# Designing a nanobody against a HEPN domain-containing protein

The target is a HEPN domain-containing protein from Erysipelotrichaceae.

Target sequence: MPIQLNTKEFYWIKKALDAARDSISRGWYQSALLELRKPAKRLAEQPLPNRLQALVLLTQAQAYRGLNSTTKELKSLKAAQEIFTGIEDSDSNESIACSDRIREIETILTK

Starting nanobody, numbered sequentially: QVQLQESGGGLVQPGGSLRLSCAASGTISSRGRRGWYRQAPGKERELVASIYALFYIYYAESVEGRFTISRDNVKNTLYLQMNSLKPEDTAMYYCRDYGYRSWGQGTQVTVSS

Folding the sequences together gives this model.
């Protein structure tokens, strides 16, 4: 099923993702989260799961990891994993990395 | 066929709390997106909170930090815990199941001093 976003919205969200990833690479984790606020809102209005939702959630998780906010990181990762399940993506690098990181965090928390 | 029934509304003072419930009858997806909307007189319905599966949760900026959405898949019930209520939260609150594109009849929330 095609994404219900129009071409302009898709491009705008991709630019925001790139900006947030750049902020994360510079250690500006709160700025990354702020940059993702509007994309996250627009994507949360979509009735069906789609890949952009997962990508934004993973980027938010990376920002929370940088902030040492483990609970929020885990929640963002679990939300992304739910989206990957909903779009039947178990084999992309992003899906696999998401599941691996969840397992890693949960192992640490149960020690 | 699914029917949705909201409950838990009422009259409350500013700063108070209410817990809304939305019971679903019939077959409903345990993962499907569900949400709470509200409509004040003369305004369009607006999304307040939504949840996909268990962890993909969205809140409108005006309610973030004050409201909590949750679902109980055993009871087929969607909840909205509303804390620190303000007069601007006064509205008819509706639940929605996106799979059926259906609405409940609504429950009135009135916040007045």

Every structure and binding effect here is a computer prediction, not a measurement.

## Ser50→Thr/Tyr52→Arg/Leu54→Val/Tyr56→Asn

Does this CDR2 mutant bind worse than the starting design? Yes, it is predicted to bind far worse, with no reliable placement on the target. Tyr52 originally packs against target Pro49, Glu82 and Ile83, and Tyr56 against target Gln53, Leu57, Ala79 and Ile83. Polar replacements probably suit this largely nonpolar patch poorly, though no mutation is tested alone.

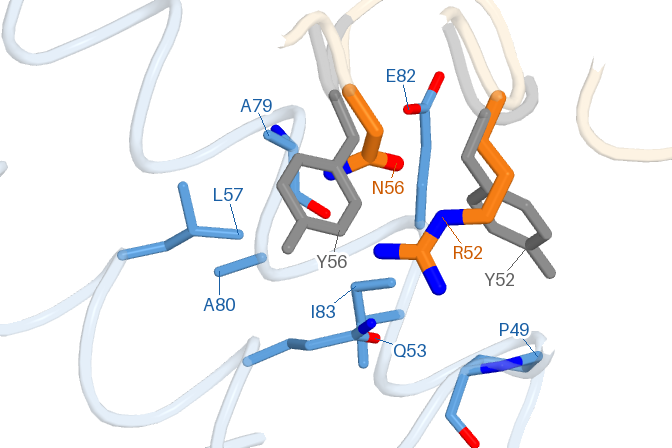
Tyr56→Asn and Tyr52→Arg on the earlier pose near target Pro49, Gln53 and Ile83, with old side chains gray, new ones orange and target residues blue. Each close-up shows one of several predicted models, with close polar atoms joined by dashes; the text counts only contacts that most of the models share.

## Arg33→Ser

Does this CDR1 mutation improve affinity? No, predicted affinity drops sharply, and the binding position becomes uncertain. Arg33 hydrogen-bonds to the backbone of target Ala44 and Gln46 and rests against Ala44. Serine is presumably too short to reach them.

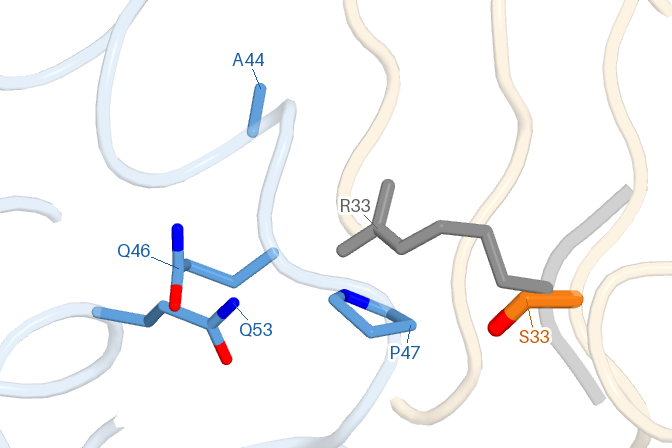
Arg33→Ser on the earlier pose, with target Ala44 and Gln46.

## Arg31→Tyr/Tyr52→Ala/Phe55→Pro/Tyr58→Asn

Do these mutations reduce affinity? Yes, modelled affinity falls steeply, and no dependable complex emerges. They remove the arginine that bonds to target Glu82's backbone, along with rings lying against target Pro49 (Tyr52), Lys78 (Phe55) and Lys41 (Tyr58). The damage could come from any of them.

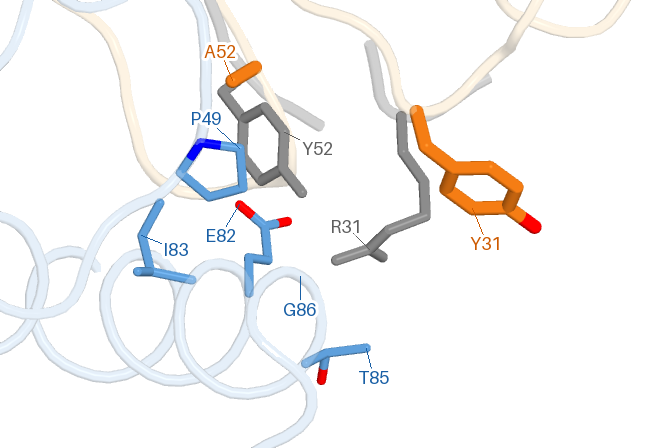
Arg31→Tyr and Tyr52→Ala on the earlier pose, with target Pro49, Glu82 and Ile83.

## Leu54→Ile/Phe55→Pro

Is this pair enhancing, neutral or detrimental? It is predicted to be strongly detrimental, leaving the docking unresolved. Both original CDR2 residues hydrogen-bond through their backbones to target Glu82. Proline has no backbone NH to donate, making it the likelier culprit.

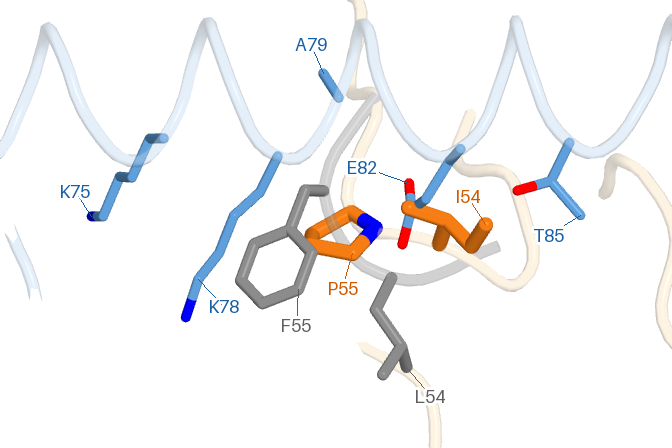
Phe55→Pro and Leu54→Ile on the earlier pose, with target Lys78 and Glu82.

## Phe55→Gln

Is this mutant a worse binder? No, it is expected to bind about the same, so the starting design stays. Glutamine loses contact with target Ala79 but keeps the packing on Lys78 and Glu82 and the backbone bond to Glu82. The ring appears dispensable.

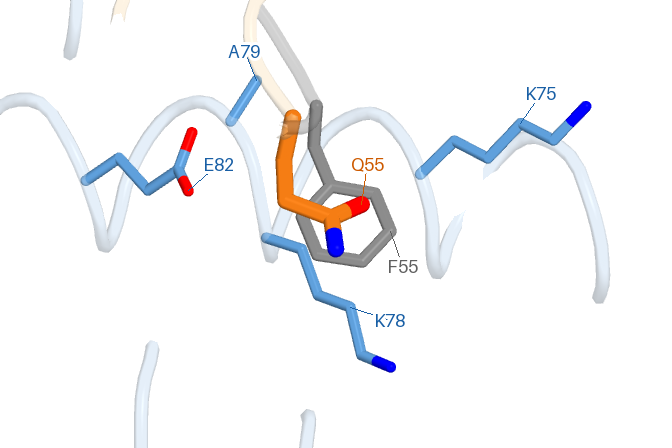
Phe55→Gln beside target Lys78, Ala79 and Glu82.

## Tyr56→Val/Gly99→Thr

Does this pair improve affinity? Yes, predicted affinity improves greatly, and this becomes the best design so far. Val56 gives up tyrosine's contacts with target Gln53 and Leu57, fits against target Ala79, Glu82 and Ile83, and keeps its backbone bond to Glu82.

Meanwhile, binder Arg33 gains a hydrogen bond to target Gln53, and binder Ser50 gains one to target Ala44's backbone, although Tyr52 loses some packing. The smaller valine may make room for Arg33. Position 99, in CDR3, has no steady contact before or after, but a contribution cannot be excluded.

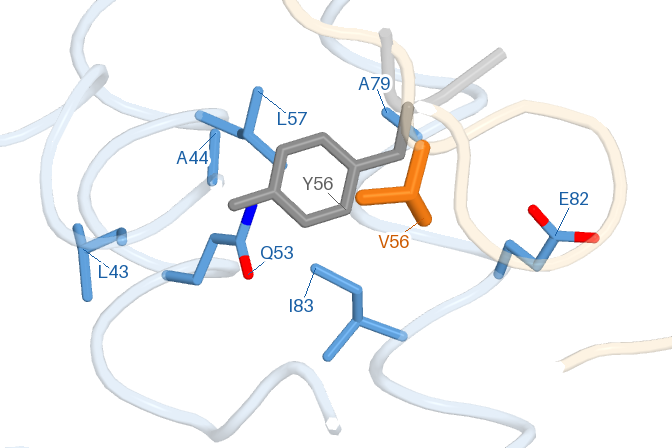
Tyr56→Val among target Gln53, Ala79, Glu82 and Ile83.

## Leu54→Asn/Tyr58→Val/Tyr98→Met/Arg101→Asn

Do these mutations reduce affinity? Yes, computed affinity is far below that of the best design so far, with no trustworthy binding mode. Tyr58 had covered target Ala40, Lys41 and Ala44, while CDR3's Tyr98 touched target Glu45 and Pro47. Valine may be too small to cover Tyr58's patch, but the other mutations blur the cause.

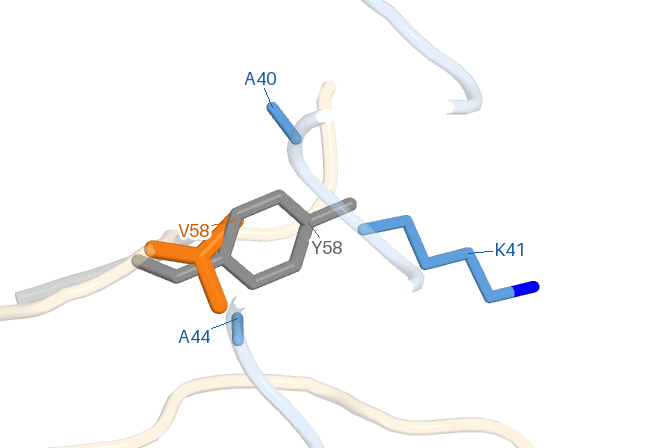
Tyr58→Val on the earlier pose, with target Ala40, Lys41 and Ala44.

## Arg33→Lys/Tyr98→Phe/Tyr100→Thr/Arg101→Gly

Is this set enhancing, neutral or detrimental? It is predicted to be detrimental. Lys33 still bonds to the backbone of target Ala44 and Gln46, but loses arginine's packing there and its bond to target Gln53. Lysine's single amino group probably cannot bridge as widely as arginine's guanidinium. The CDR3 mutations also alter contacts: Phe98 trades target Glu45 for Pro2, and Gly101 leaves target Ile3.

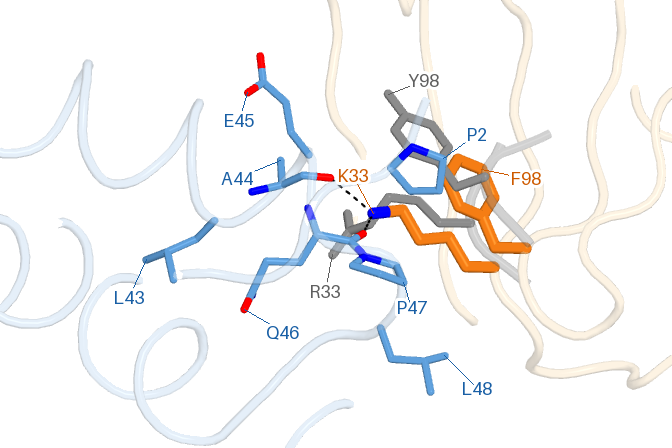
Arg33→Lys and Tyr98→Phe near target Ala44, Gln46 and Pro47.

## Arg33→Leu/Tyr58→Val/Arg96→Met/Tyr98→Met

Does this mutant bind worse? Yes, far worse in the prediction, which cannot place it convincingly. Leucine's side chain can make none of Arg33's hydrogen bonds, a plausible cause, though the Tyr58 and Tyr98 rings also disappear. Arg96 had only grazed target Met1.

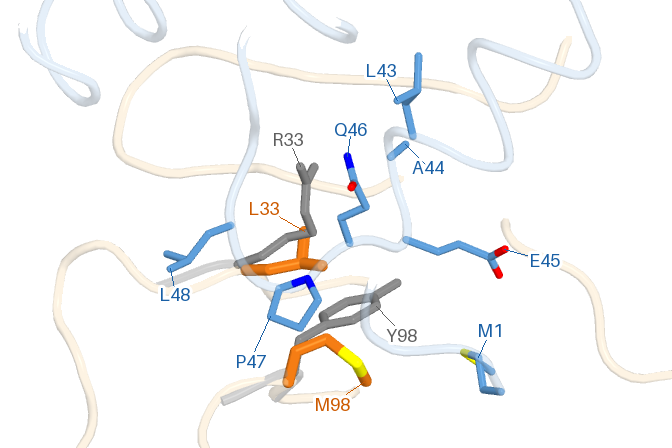
Arg33→Leu and Tyr98→Met on the earlier pose, with target Ala44, Gln46 and Pro47.

## Arg33→Trp/Tyr58→Leu

Does this pair improve affinity? No, expected affinity drops sharply, and the complex is poorly defined. A bulky indole is unlikely to reproduce arginine's bonds to target Ala44, Gln46 and Gln53. Leucine may also cover less of target Ala40 and Lys41 than Tyr58 does.

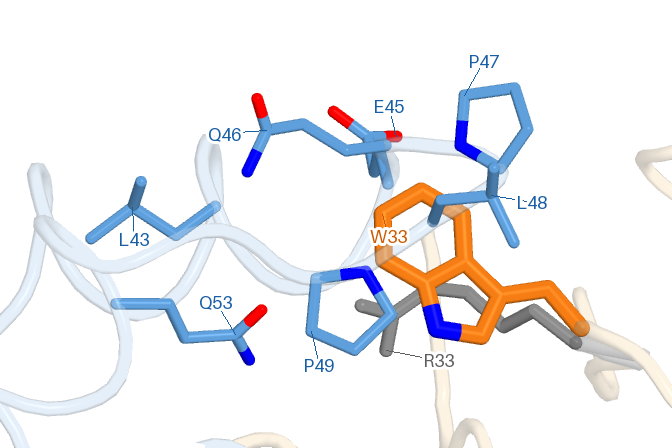
Arg33→Trp on the earlier pose, with target Gln46 and Gln53.

## Tyr52→Phe

Does this mutation reduce affinity? No, predicted affinity seems steady, and the mutation is not kept. Either ring lies against target Leu48 and Pro49, suggesting that the hydroxyl adds little.

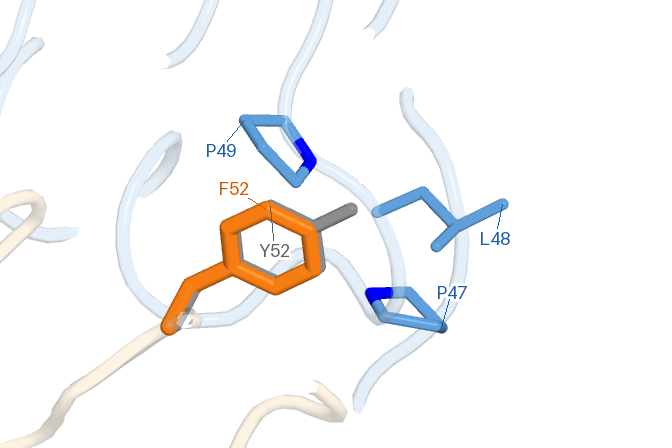
Tyr52→Phe beside target Leu48 and Pro49.

## Ala53→Asn/Val56→Arg

Is this pair enhancing, neutral or detrimental? It is strongly detrimental in the prediction, which yields no credible docking. Ala53 sits against target Glu82, and Val56 against target Ala79, Glu82 and Ile83. Larger polar side chains may crowd this site, even with arginine's charge complementing the glutamate.

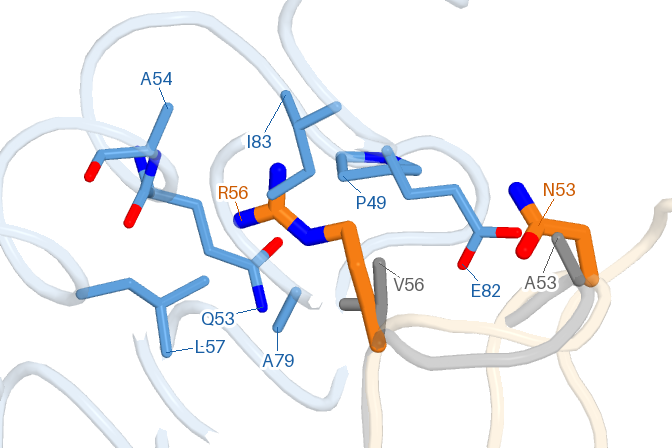
Val56→Arg and Ala53→Asn on the earlier pose, with target Ala79, Glu82 and Ile83.

## Ala53→Gly/Phe55→His/Val56→Thr/Tyr98→Phe

Is this mutant a worse binder? No, it is modelled to bind about the same, and the best design so far stays. Threonine, shaped like valine, keeps the packing on target Ala79 and Ile83 and adds hydrogen bonds to Ala79's backbone and Glu82. These may merely repay the cost of burying a hydroxyl. His55 and Phe98 preserve their predecessors' contacts, while Gly53 only brushes target Glu82.

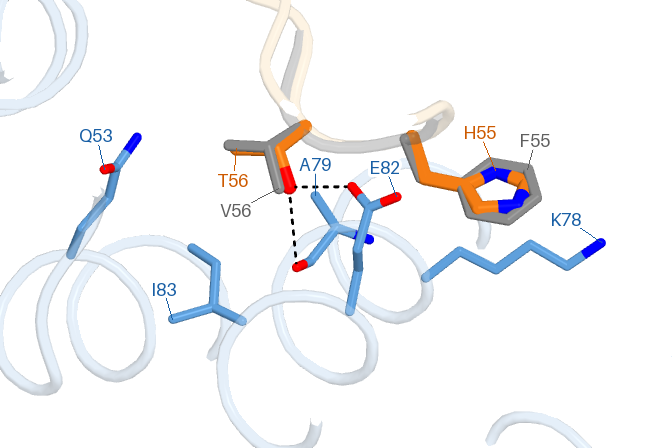
Val56→Thr and Phe55→His near target Lys78, Ala79, Glu82 and Ile83.

## Arg33→Pro/Tyr98→Phe

Does this pair improve affinity? No, computed affinity drops steeply, with no well-supported arrangement. Phe98 was tolerated in the previous mutant, so suspicion falls on proline, which removes Arg33's hydrogen-bonding group and may distort CDR1.

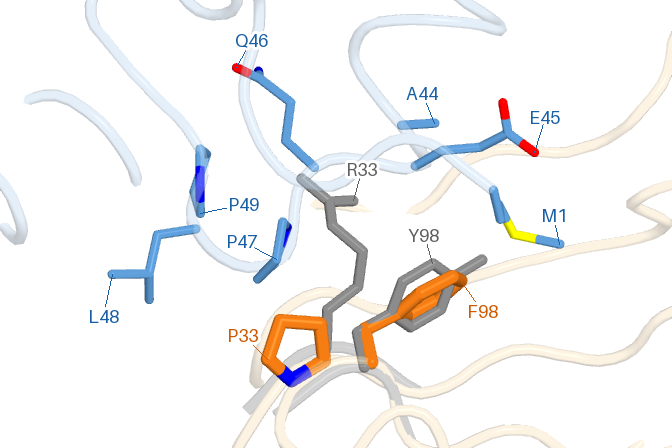
Arg33→Pro and Tyr98→Phe on the earlier pose, with target Ala44, Gln46 and Pro47.

## Tyr52→Leu

Does this mutation reduce affinity? Yes, predicted affinity falls greatly. Leucine still touches target Pro49 but loses target Leu48, and binder Val56 loses its backbone bond to target Glu82. Since phenylalanine is tolerated, a flat ring may be what keeps CDR2 seated.

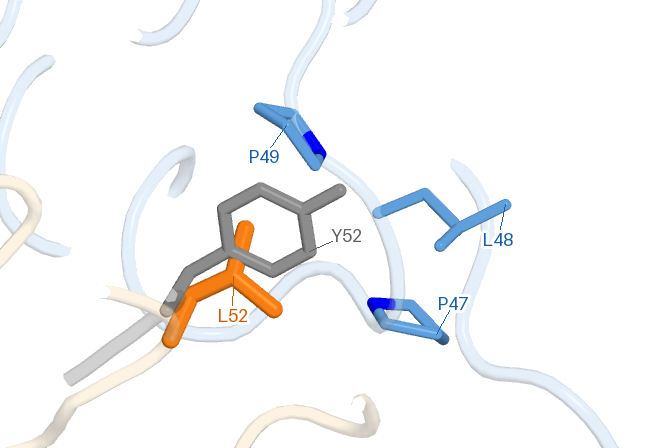
Tyr52→Leu beside target Leu48 and Pro49.

## Arg101→Gly

Is this mutation enhancing, neutral or detrimental? It is predicted to be enhancing, giving a new best design so far. Arginine's packing on target Ile3 gives way to faint contact with target Met1 and Pro2. Binder Arg96 and Tyr98 now rest on Pro2, while Tyr98 leaves target Pro47. Removing bulk may let the target's N-terminus settle against CDR3. The earlier mutant containing Gly101 probably suffered from its other mutations.

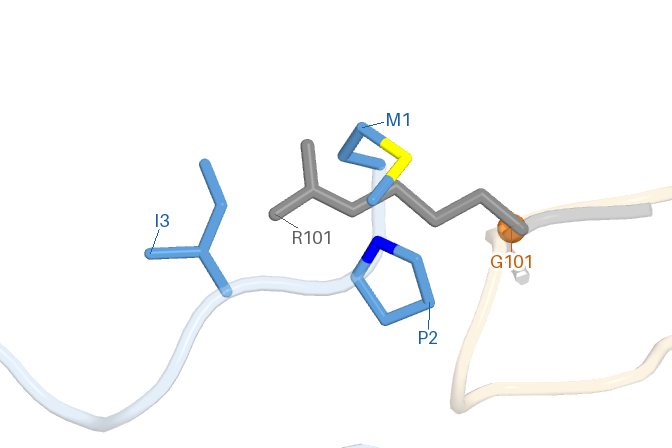
Arg101→Gly beside target Met1, Pro2 and Ile3.

## Tyr52→Phe/Ala53→Gly/Leu54→Glu/Tyr98→Ile

Does this mutant bind worse? No, it is predicted to bind better, and all its mutations are kept. Phe52 touches target Leu48 as well as Pro49, Gly53 eases away from target Glu82, and Glu54 retains the backbone bond to Glu82.

Ile98 only skims target residues 44–47, whereas tyrosine packed on target Pro2 and Glu45. Binder Thr99 now bonds to target Pro47's backbone, and framework Leu47 meets target Ala44. The binder loses Arg31's salt bridge to target Glu82 and Tyr37's bond to target Glu45. The gain may reflect a better overall fit, but no single mutation can be credited.

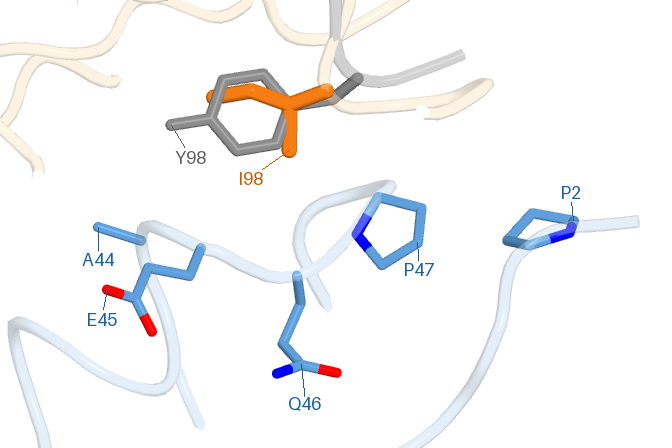
Tyr98→Ile near target Pro2, Glu45 and Pro47.

## What this target wants from a binder

That mutant is the best design overall, with a confidently modelled interface and far better predicted binding than the start. It carries Tyr52→Phe/Ala53→Gly/Leu54→Glu/Tyr56→Val/Tyr98→Ile/Gly99→Thr/Arg101→Gly.

Final sequence: QVQLQESGGGLVQPGGSLRLSCAASGTISSRGRRGWYRQAPGKERELVASIFGEFVIYYAESVEGRFTISRDNVKNTLYLQMNSLKPEDTAMYYCRDITYGSWGQGTQVTVSS

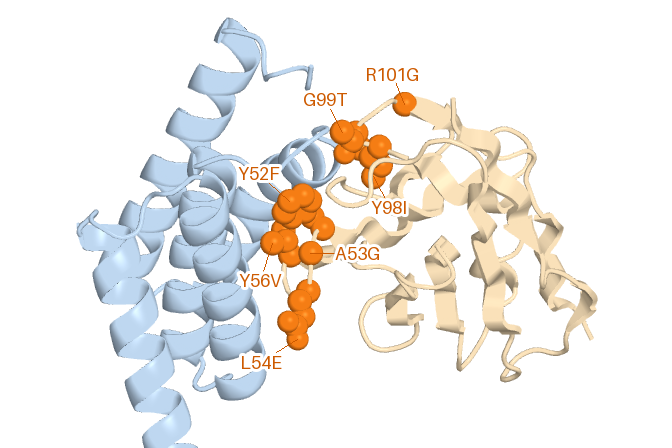
The final complex, with the target pale blue, the binder pale orange and side chains that differ from the start as orange spheres.

The predictions favor arginine at binder position 33, bonding to target Gln53 and the backbone of target Leu43, Ala44 and Gln46. In CDR2, they favor an aromatic ring at 52 against target Leu48 and Pro49, and a small branched residue at 56 against target Ala79 and Ile83. Binder positions 54–56 hold target Glu82 through their backbone, and the side chains at 54 and 55 allow some variety.

Binder Tyr58 over target Ala40, Lys41 and Ala44 seems worth keeping, though it was replaced only alongside other mutations. Framework Glu61 retains its salt bridge to target Arg37 and was never varied. In CDR3, the predictions favor glycine at 101, and the best design has Thr99 against target Pro47 and Leu48.

They disfavor replacing Arg33 or losing the ring at 52 and, on the less certain evidence of combined mutations, proline at 55 or a large side chain at 56.